Mutating a nanobody against a Verrucomicrobiota ferredoxin-type domain

The binder covers an acidic stretch of the target, made up of a short helix and the loops on either side, where aspartates and glutamates lie among prolines and a leucine. The target is a 2Fe-2S ferredoxin-type domain-containing protein from Verrucomicrobiota, and the binder is a 118-residue nanobody (VHH). All structures and outcomes here are computed by a prediction model, and none is measured at the bench.

Target sequence: MPKVTIMPGNHVAEVEPGTTLLDAGEHAGVDMEAGCFNCSCGTCVAEVISGMENLEEPTPEELDVLDQWNKDPEKYRLTCCVKVVKGDVTITQGH

Starting binder: QVQLVESGGGLVQPGGSLRLSCAASGFTFLYHRMNWYRQVPGQGLEWVTSILPSGTATYADSVKGRFTVSRDNPKSTVSLQMNSLKPEDTGVYYCMADRRSRPGEEHWGQGTQVTVSS

Here is the predicted structure of the unmutated complex.
């Protein structure tokens, strides 16, 4: 099962493929930052420390939001809509 | 290497139509906002339209209702349908790609000439 790690604090959840990073963080016991839950506001943005290749490719809609907030999609993803599909992922909240 | 190649320019009578195309290579097209600019004789470089990865588009007031921008993300192309052309639309049209997360990294094409003349 995919393993999602939330930094700081090394909070870990093992989740099914297709789980959003937001839901994984909540399963890990983290109070995740989110303002919307439909990939529209950007409050849920997180830096991907490792495992970007284990996440779904960004949709055009996610890319619009990331660009609006000056966030590089090669480093940042929106946790409310991006899903882990395989392997392990480490992210840091609040950026 | 990064390339943007415009095509579809030409000579057309007032009221006519042209469709410009811009083929992109050498960068992650999906991640970029795509833009059309034009160099009009006697004026500086003028923004015409922009289109986001999602297909959301914005237009300069001077072209609203006459021009339609579109993009084909799988094919890495952007198109500009220009209808009801006026002599004032004459100029060199440039395709440009940028990303707000990487300011100053603009990719420009070499331009295609559009001439609207009776």
């Amino acid at each position: 099962m995919p393993k999602v790690t939330i930094m700081p604090g090394n909070h870990v959840a093992e989740v099914e493929p297709g789980t959003t990073l937001l839901d994984a963080g909540e399963h890990a016991g983290v109070d995740m930052e989110a303002g919307c839950f439909n990939c529209s506001c950007g409050t849920c943005v997180a830096e991907v420390i490792s495992g970007m290749e284990n996440l779904e490719e960004p949709t055009p809609e996610e890319l619009d939001v990331l660009d609006q907030w000056n966030k590089d999609p090669e480093k940042y993803r929106l946790t409310c809509c991006v899903k882990v599909v395989k392997g392990d992922v480490t992210i840091t909240q609040g950026h | 290497q990064v390339q943007l190649v415009e095509s579809g320019g030409g000579l057309v009578q007032p009221g006519g139509s042209l469709r410009l195309s811009c083929a992109a290579s050498g960068f992650t097209f999906l991640y970029h906002r795509m833009n059309w600019y034009r160099q009009v004789p006697g004026q500086g470089l003028e923004w015409v339209t922009s289109i986001l990865p999602s297909g959301t588009a914005t237009y300069a007031d001077s072209v609203k209702g006459r021009f339609t921008v579109s993009r084909d993300n799988p094919k890495s192309t952007v198109s500009l349908q220009m209808n009801s052309l006026k002599p004032e639309d004459t100029g060199v049209y440039y395709c440009m790609a940028d990303r707000r997360s990487r300011p100053g990294e603009e990719h420009w094409g070499q331009g295609t000439q559009v001439t609207v003349s009776s």

Numbering is sequential along each chain and follows no antibody scheme. At the start, the binder's CDR1 lays Leu30 against target Leu63, and Tyr31 against target Pro58, Leu63, Pro73 and Glu74. In CDR2, Leu52, Pro53 and Ser54 meet the target helix at Pro60, Leu63 and Asp64. In CDR3, Arg100 meets target Asp67, Ser101 lies along target Asn70 to Asp72, and Arg99 and Arg102 form salt bridges with target Asp72 and Glu74. Each step mutates the parent, meaning the best design so far.

1. Under His32 to Tyr, in CDR1, the predicted interface becomes neither stronger nor weaker. Neither ring makes steady contact with the target, which probably explains the indifference. Elsewhere, binder Arg102 loses its salt bridge to target Asp72 at no evident cost. The starting design remains the parent.

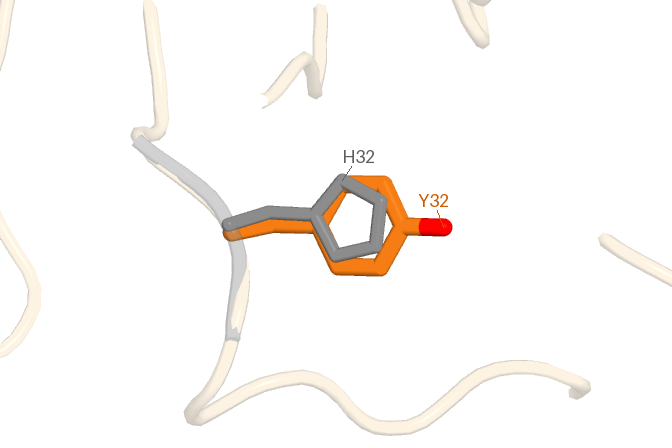
His32 to Tyr, with no target residue near enough to draw; close-ups show the old side chain in gray, the new one in orange and target residues in blue. Only one of the repeated predictions is pictured each time, with dashes for its possible hydrogen bonds; only those that persist from model to model count as bonds in the text.

2. In this model, Pro53 to Tyr, in CDR2, appears to leave the binder worse at binding the target. Proline rests against target Pro60 and Leu63. Tyrosine keeps these contacts and extends to Asp64 and Asp67, with a backbone hydrogen bond to the former and a hydrogen bond to the latter. Binder Arg100, however, loses its backbone hydrogen bond to Asp67. The bulky, neutral ring may be displacing a useful interaction, so a wider footprint need not be a better one. The mutation is dropped.

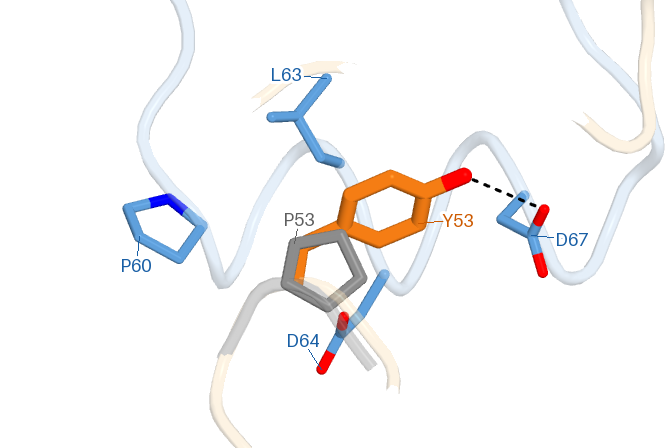
Pro53 to Tyr, with target Pro60, Leu63, Asp64 and Asp67.

3. If the binder takes on Arg100 to Asn, in CDR3, its predicted engagement with the target is enhanced. Arginine lies against target Asp67 and shares a backbone hydrogen bond with it, but forms no salt bridge. Asparagine retains both interactions and adds a hydrogen bond to the backbone of Asp67. A short amide that reaches the main chain seems more useful here than a long side chain with an unpaired charge. The Asn100 design becomes the parent.

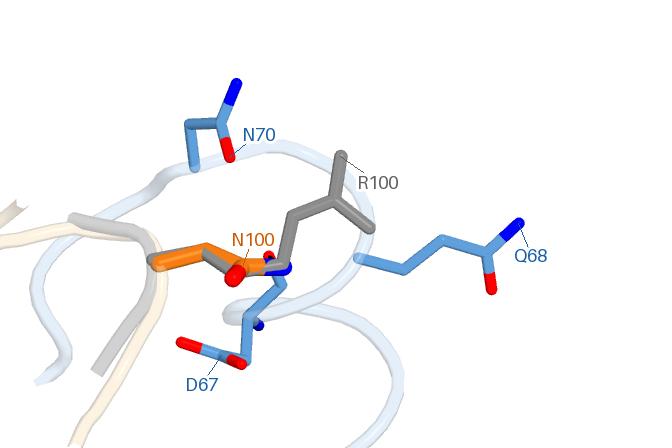
Arg100 to Asn, with target Asp67, Gln68 and Asn70.

4. After Ser101 to Gly, in CDR3, the binder shows a large loss in predicted affinity relative to the parent. Serine sits against target Lys71 and Asp72, whereas glycine only grazes Asn70 and Asp72. Removing the side chain takes away a close fit to the target loop, and glycine's flexibility may also loosen CDR3. Ser101 stays.

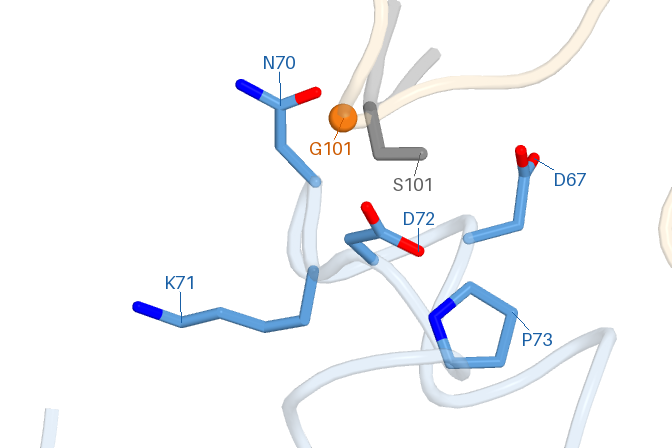
Ser101 to Gly, with target Asp67, Asn70, Lys71, Asp72 and Pro73.

5. With Tyr31 to His, in CDR1, the modelled interface becomes much weaker. Tyrosine spans target Pro58, Leu63, Pro73 and Glu74, joining the helix to both flanking loops. Histidine reaches only Leu63 and Pro73. Its smaller, more polar ring is probably a poor cover for this largely nonpolar patch. Tyr31 stays.

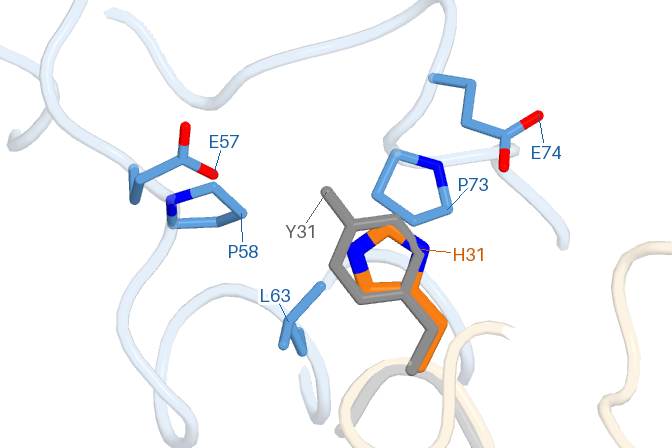
Tyr31 to His, with target Glu57, Pro58, Leu63, Pro73 and Glu74.

6. Arg102 to His, in CDR3, appears in the model to leave the binder no better or worse at binding. Arginine's salt bridges to target Asp72 and Glu74 give way to simple contact with Asp72. Target Glu74 also loses its salt bridge with binder Arg99 and its contact with binder Tyr31. These charge pairs apparently contribute little, perhaps because water competes well for them. The parent is unchanged.

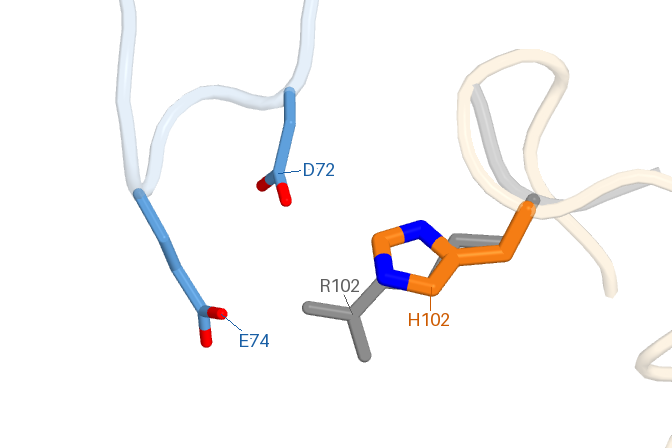
Arg102 to His, with target Asp72 and Glu74.

7. If the binder takes on Tyr31 to Met, its computed engagement with the target is impaired. Methionine holds on to target Leu63, Pro73 and Glu74 but misses Pro58, while binder Leu30 gains contact with target Pro60. The loss is smaller than with histidine. This suggests that a long nonpolar side chain can partly replace tyrosine, although it lacks the ring's breadth. The mutation is not kept.

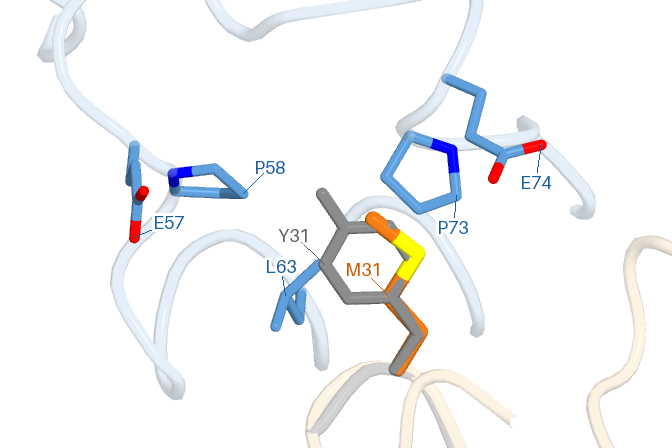
Tyr31 to Met, with target Glu57, Pro58, Leu63, Pro73 and Glu74.

8. After His32 to Phe, the binder shows parity with the parent in predicted affinity. Like histidine and tyrosine, phenylalanine finds no lasting partner on the target here. Binder Leu30 again picks up target Pro60, with no clear benefit. His32 stays.

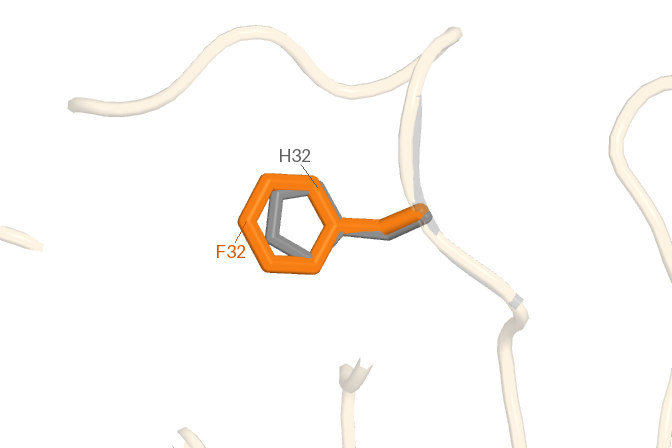
His32 to Phe, with no target residue close enough to be shown.

9. Under Arg102 to Lys, the modelled interface is about as strong as before. Lysine keeps the salt bridge to target Glu74 but not the one to Asp72, and binder Tyr31 slips out of contact with Glu74. Together with the histidine result, this implies that position 102 does not depend on arginine's ability to bridge both acids. The parent keeps Arg102.

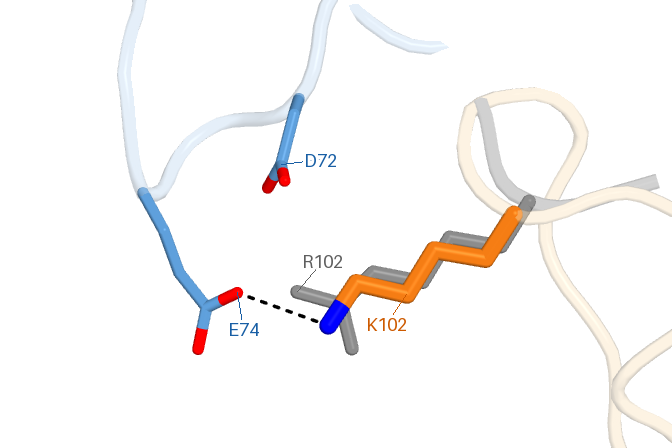
Arg102 to Lys, with target Asp72 and Glu74.

10. In this model, Tyr31 to Lys appears to leave the binder far worse at binding the target. The prediction no longer settles on a reliable placement, so no new contacts can be described. Target Glu74 is nearby, but a flexible, charged side chain is probably a poor substitute for a ring lying across Pro58, Leu63 and Pro73. The mutation is dropped.

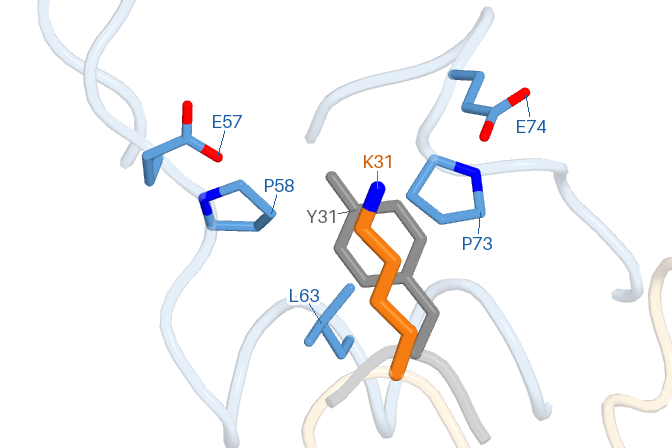
Tyr31 to Lys, with target Glu57, Pro58, Leu63, Pro73 and Glu74.

11. If the binder takes on Pro53 to Arg, its predicted engagement with the target is enhanced. Arginine preserves proline's contacts with target Pro60 and Leu63, adds a backbone hydrogen bond to Asp64, and forms salt bridges with Asp64 and Asp67. Binder Ser101 gains a backbone hydrogen bond to Asp67, and binder Leu30 meets target Pro60. Arginine seems to suit this face of the helix, offering a hydrocarbon stem to the nonpolar residues and a positive tip to the aspartates. The design with Arg53 and Asn100 becomes the parent.

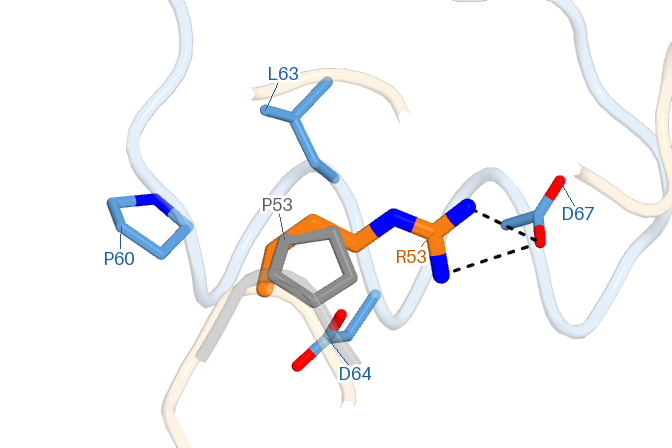
Pro53 to Arg, with target Pro60, Leu63, Asp64 and Asp67.

12. After Arg53 to Tyr, the binder shows a large drop in computed affinity relative to the parent. Tyrosine touches the same target residues and keeps the backbone hydrogen bond to Asp64, but the salt bridges vanish, replaced by a hydrogen bond to Asp67. Binder Asn100 and Ser101 both lose their backbone hydrogen bonds to Asp67, although Ser101 gains one to target Asn70. As in step 2, the ring appears to disturb CDR3's hold on Asp67. The similar footprints suggest that arginine's charge and shape matter more than reach alone. Arg53 stays.

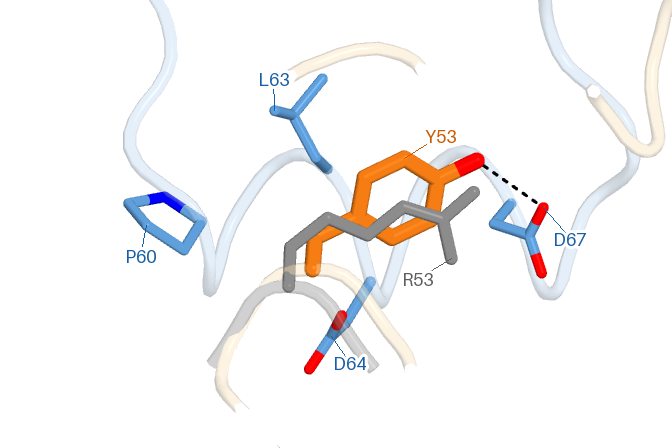
Arg53 to Tyr, with target Pro60, Leu63, Asp64 and Asp67.

13. Under Ser54 to Ile, in CDR2, the predicted interface becomes much weaker. Both residues touch target Pro60 and Glu61 and share a backbone hydrogen bond with Asp64, but isoleucine has no hydroxyl to make serine's additional hydrogen bond to that aspartate. Binder Leu52 also loses contact with Asp64. The branched, nonpolar group probably crowds the carboxylate while offering it no partner. Ser54 stays.

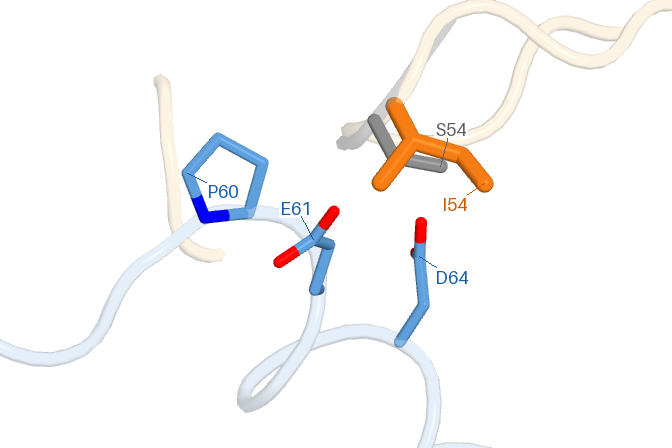
Ser54 to Ile, with target Pro60, Glu61 and Asp64.

14. Tyr31 to Asn appears to leave the binder far worse at binding in the model. The complex is too uncertain for its contacts to be read. A short polar amide presumably cannot cover the patch that tyrosine spans, which fits the pattern of histidine and lysine faring worse than methionine. The parent is unchanged.

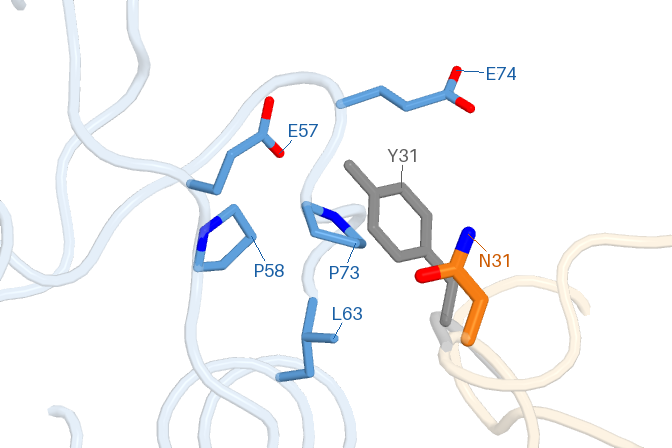
Tyr31 to Asn, with target Glu57, Pro58, Leu63, Pro73 and Glu74.

15. If the binder takes on Leu52 to Tyr, in CDR2, its modelled engagement with the target is impaired. Leucine rests against target Asp64, while tyrosine, despite its size, only brushes it. The rigid ring may not fit the space beside the aspartate, but the contacts offer little further explanation. Leu52 stays.

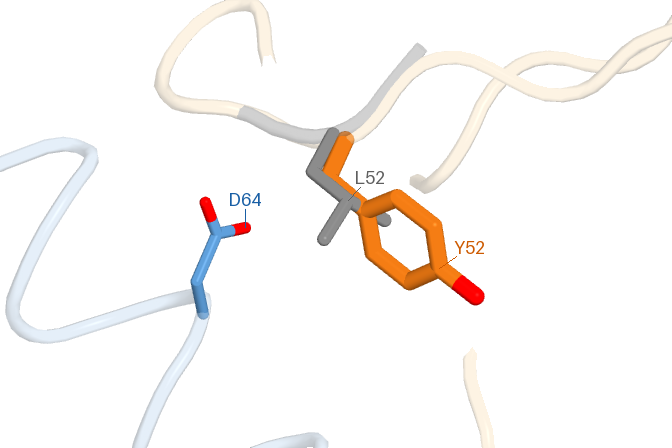
Leu52 to Tyr, with target Asp64.

16. After Ser54 to Pro, the binder shows a large loss in predicted affinity relative to the parent. The model finds no dependable binding arrangement. Proline has neither a hydroxyl nor a backbone NH, so it probably cannot reproduce serine's hydrogen bonding to target Asp64, and it may also distort CDR2. As with isoleucine, a polar partner for the aspartate is missing. The mutation is dropped.

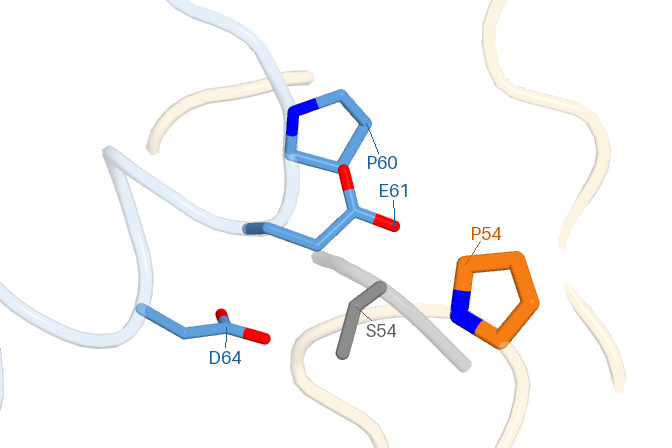
Ser54 to Pro, laid onto the parent's pose, with target Pro60, Glu61 and Asp64.

The best design is the one from step 11, carrying Arg100 to Asn and Pro53 to Arg. It is predicted to bind far better than the starting design, although the modelled interface is only moderately confident.

Final binder: QVQLVESGGGLVQPGGSLRLSCAASGFTFLYHRMNWYRQVPGQGLEWVTSILRSGTATYADSVKGRFTVSRDNPKSTVSLQMNSLKPEDTGVYYCMADRNSRPGEEHWGQGTQVTVSS

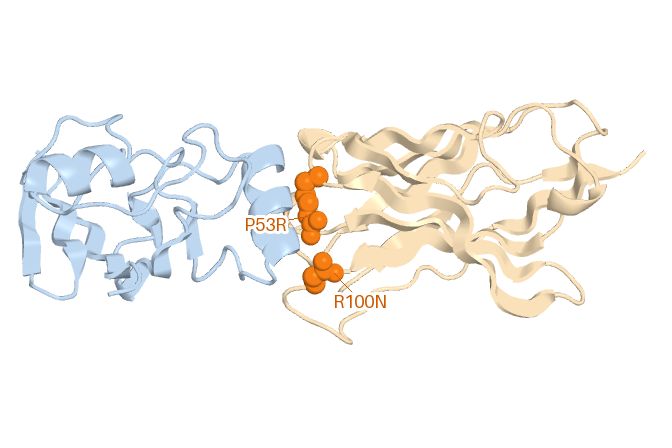
The whole final complex, with the target in pale blue, the binder in pale orange and the changed side chains, Arg53 and Asn100, as orange spheres.

The predictions favor a binder that covers the target's nonpolar patch and supplies polar partners for its helical aspartates. Over target Pro58, Leu63 and Pro73, they favor a broad aromatic side chain at binder position 31, where tyrosine beats every replacement tried. Around target Asp64 and Asp67, they favor a long, positive arginine at 53, a small hydrogen-bonding serine at 54 and leucine at 52. In CDR3, they favor a short amide at 100 that reaches the backbone of target Asp67, and serine at 101 against the following loop.

The changes to avoid are smaller polar or charged residues at 31, tyrosine at 52 or 53, isoleucine or proline at 54, and glycine at 101. Methionine at 31 is also unfavorable, though less so. Positions 32 and 102 tolerate the substitutions tried without gaining from them. On this acidic surface, the predictions reward positive charge selectively: it helps at 53, beside target Asp64 and Asp67, but seems dispensable at 102, beside target Asp72 and Glu74.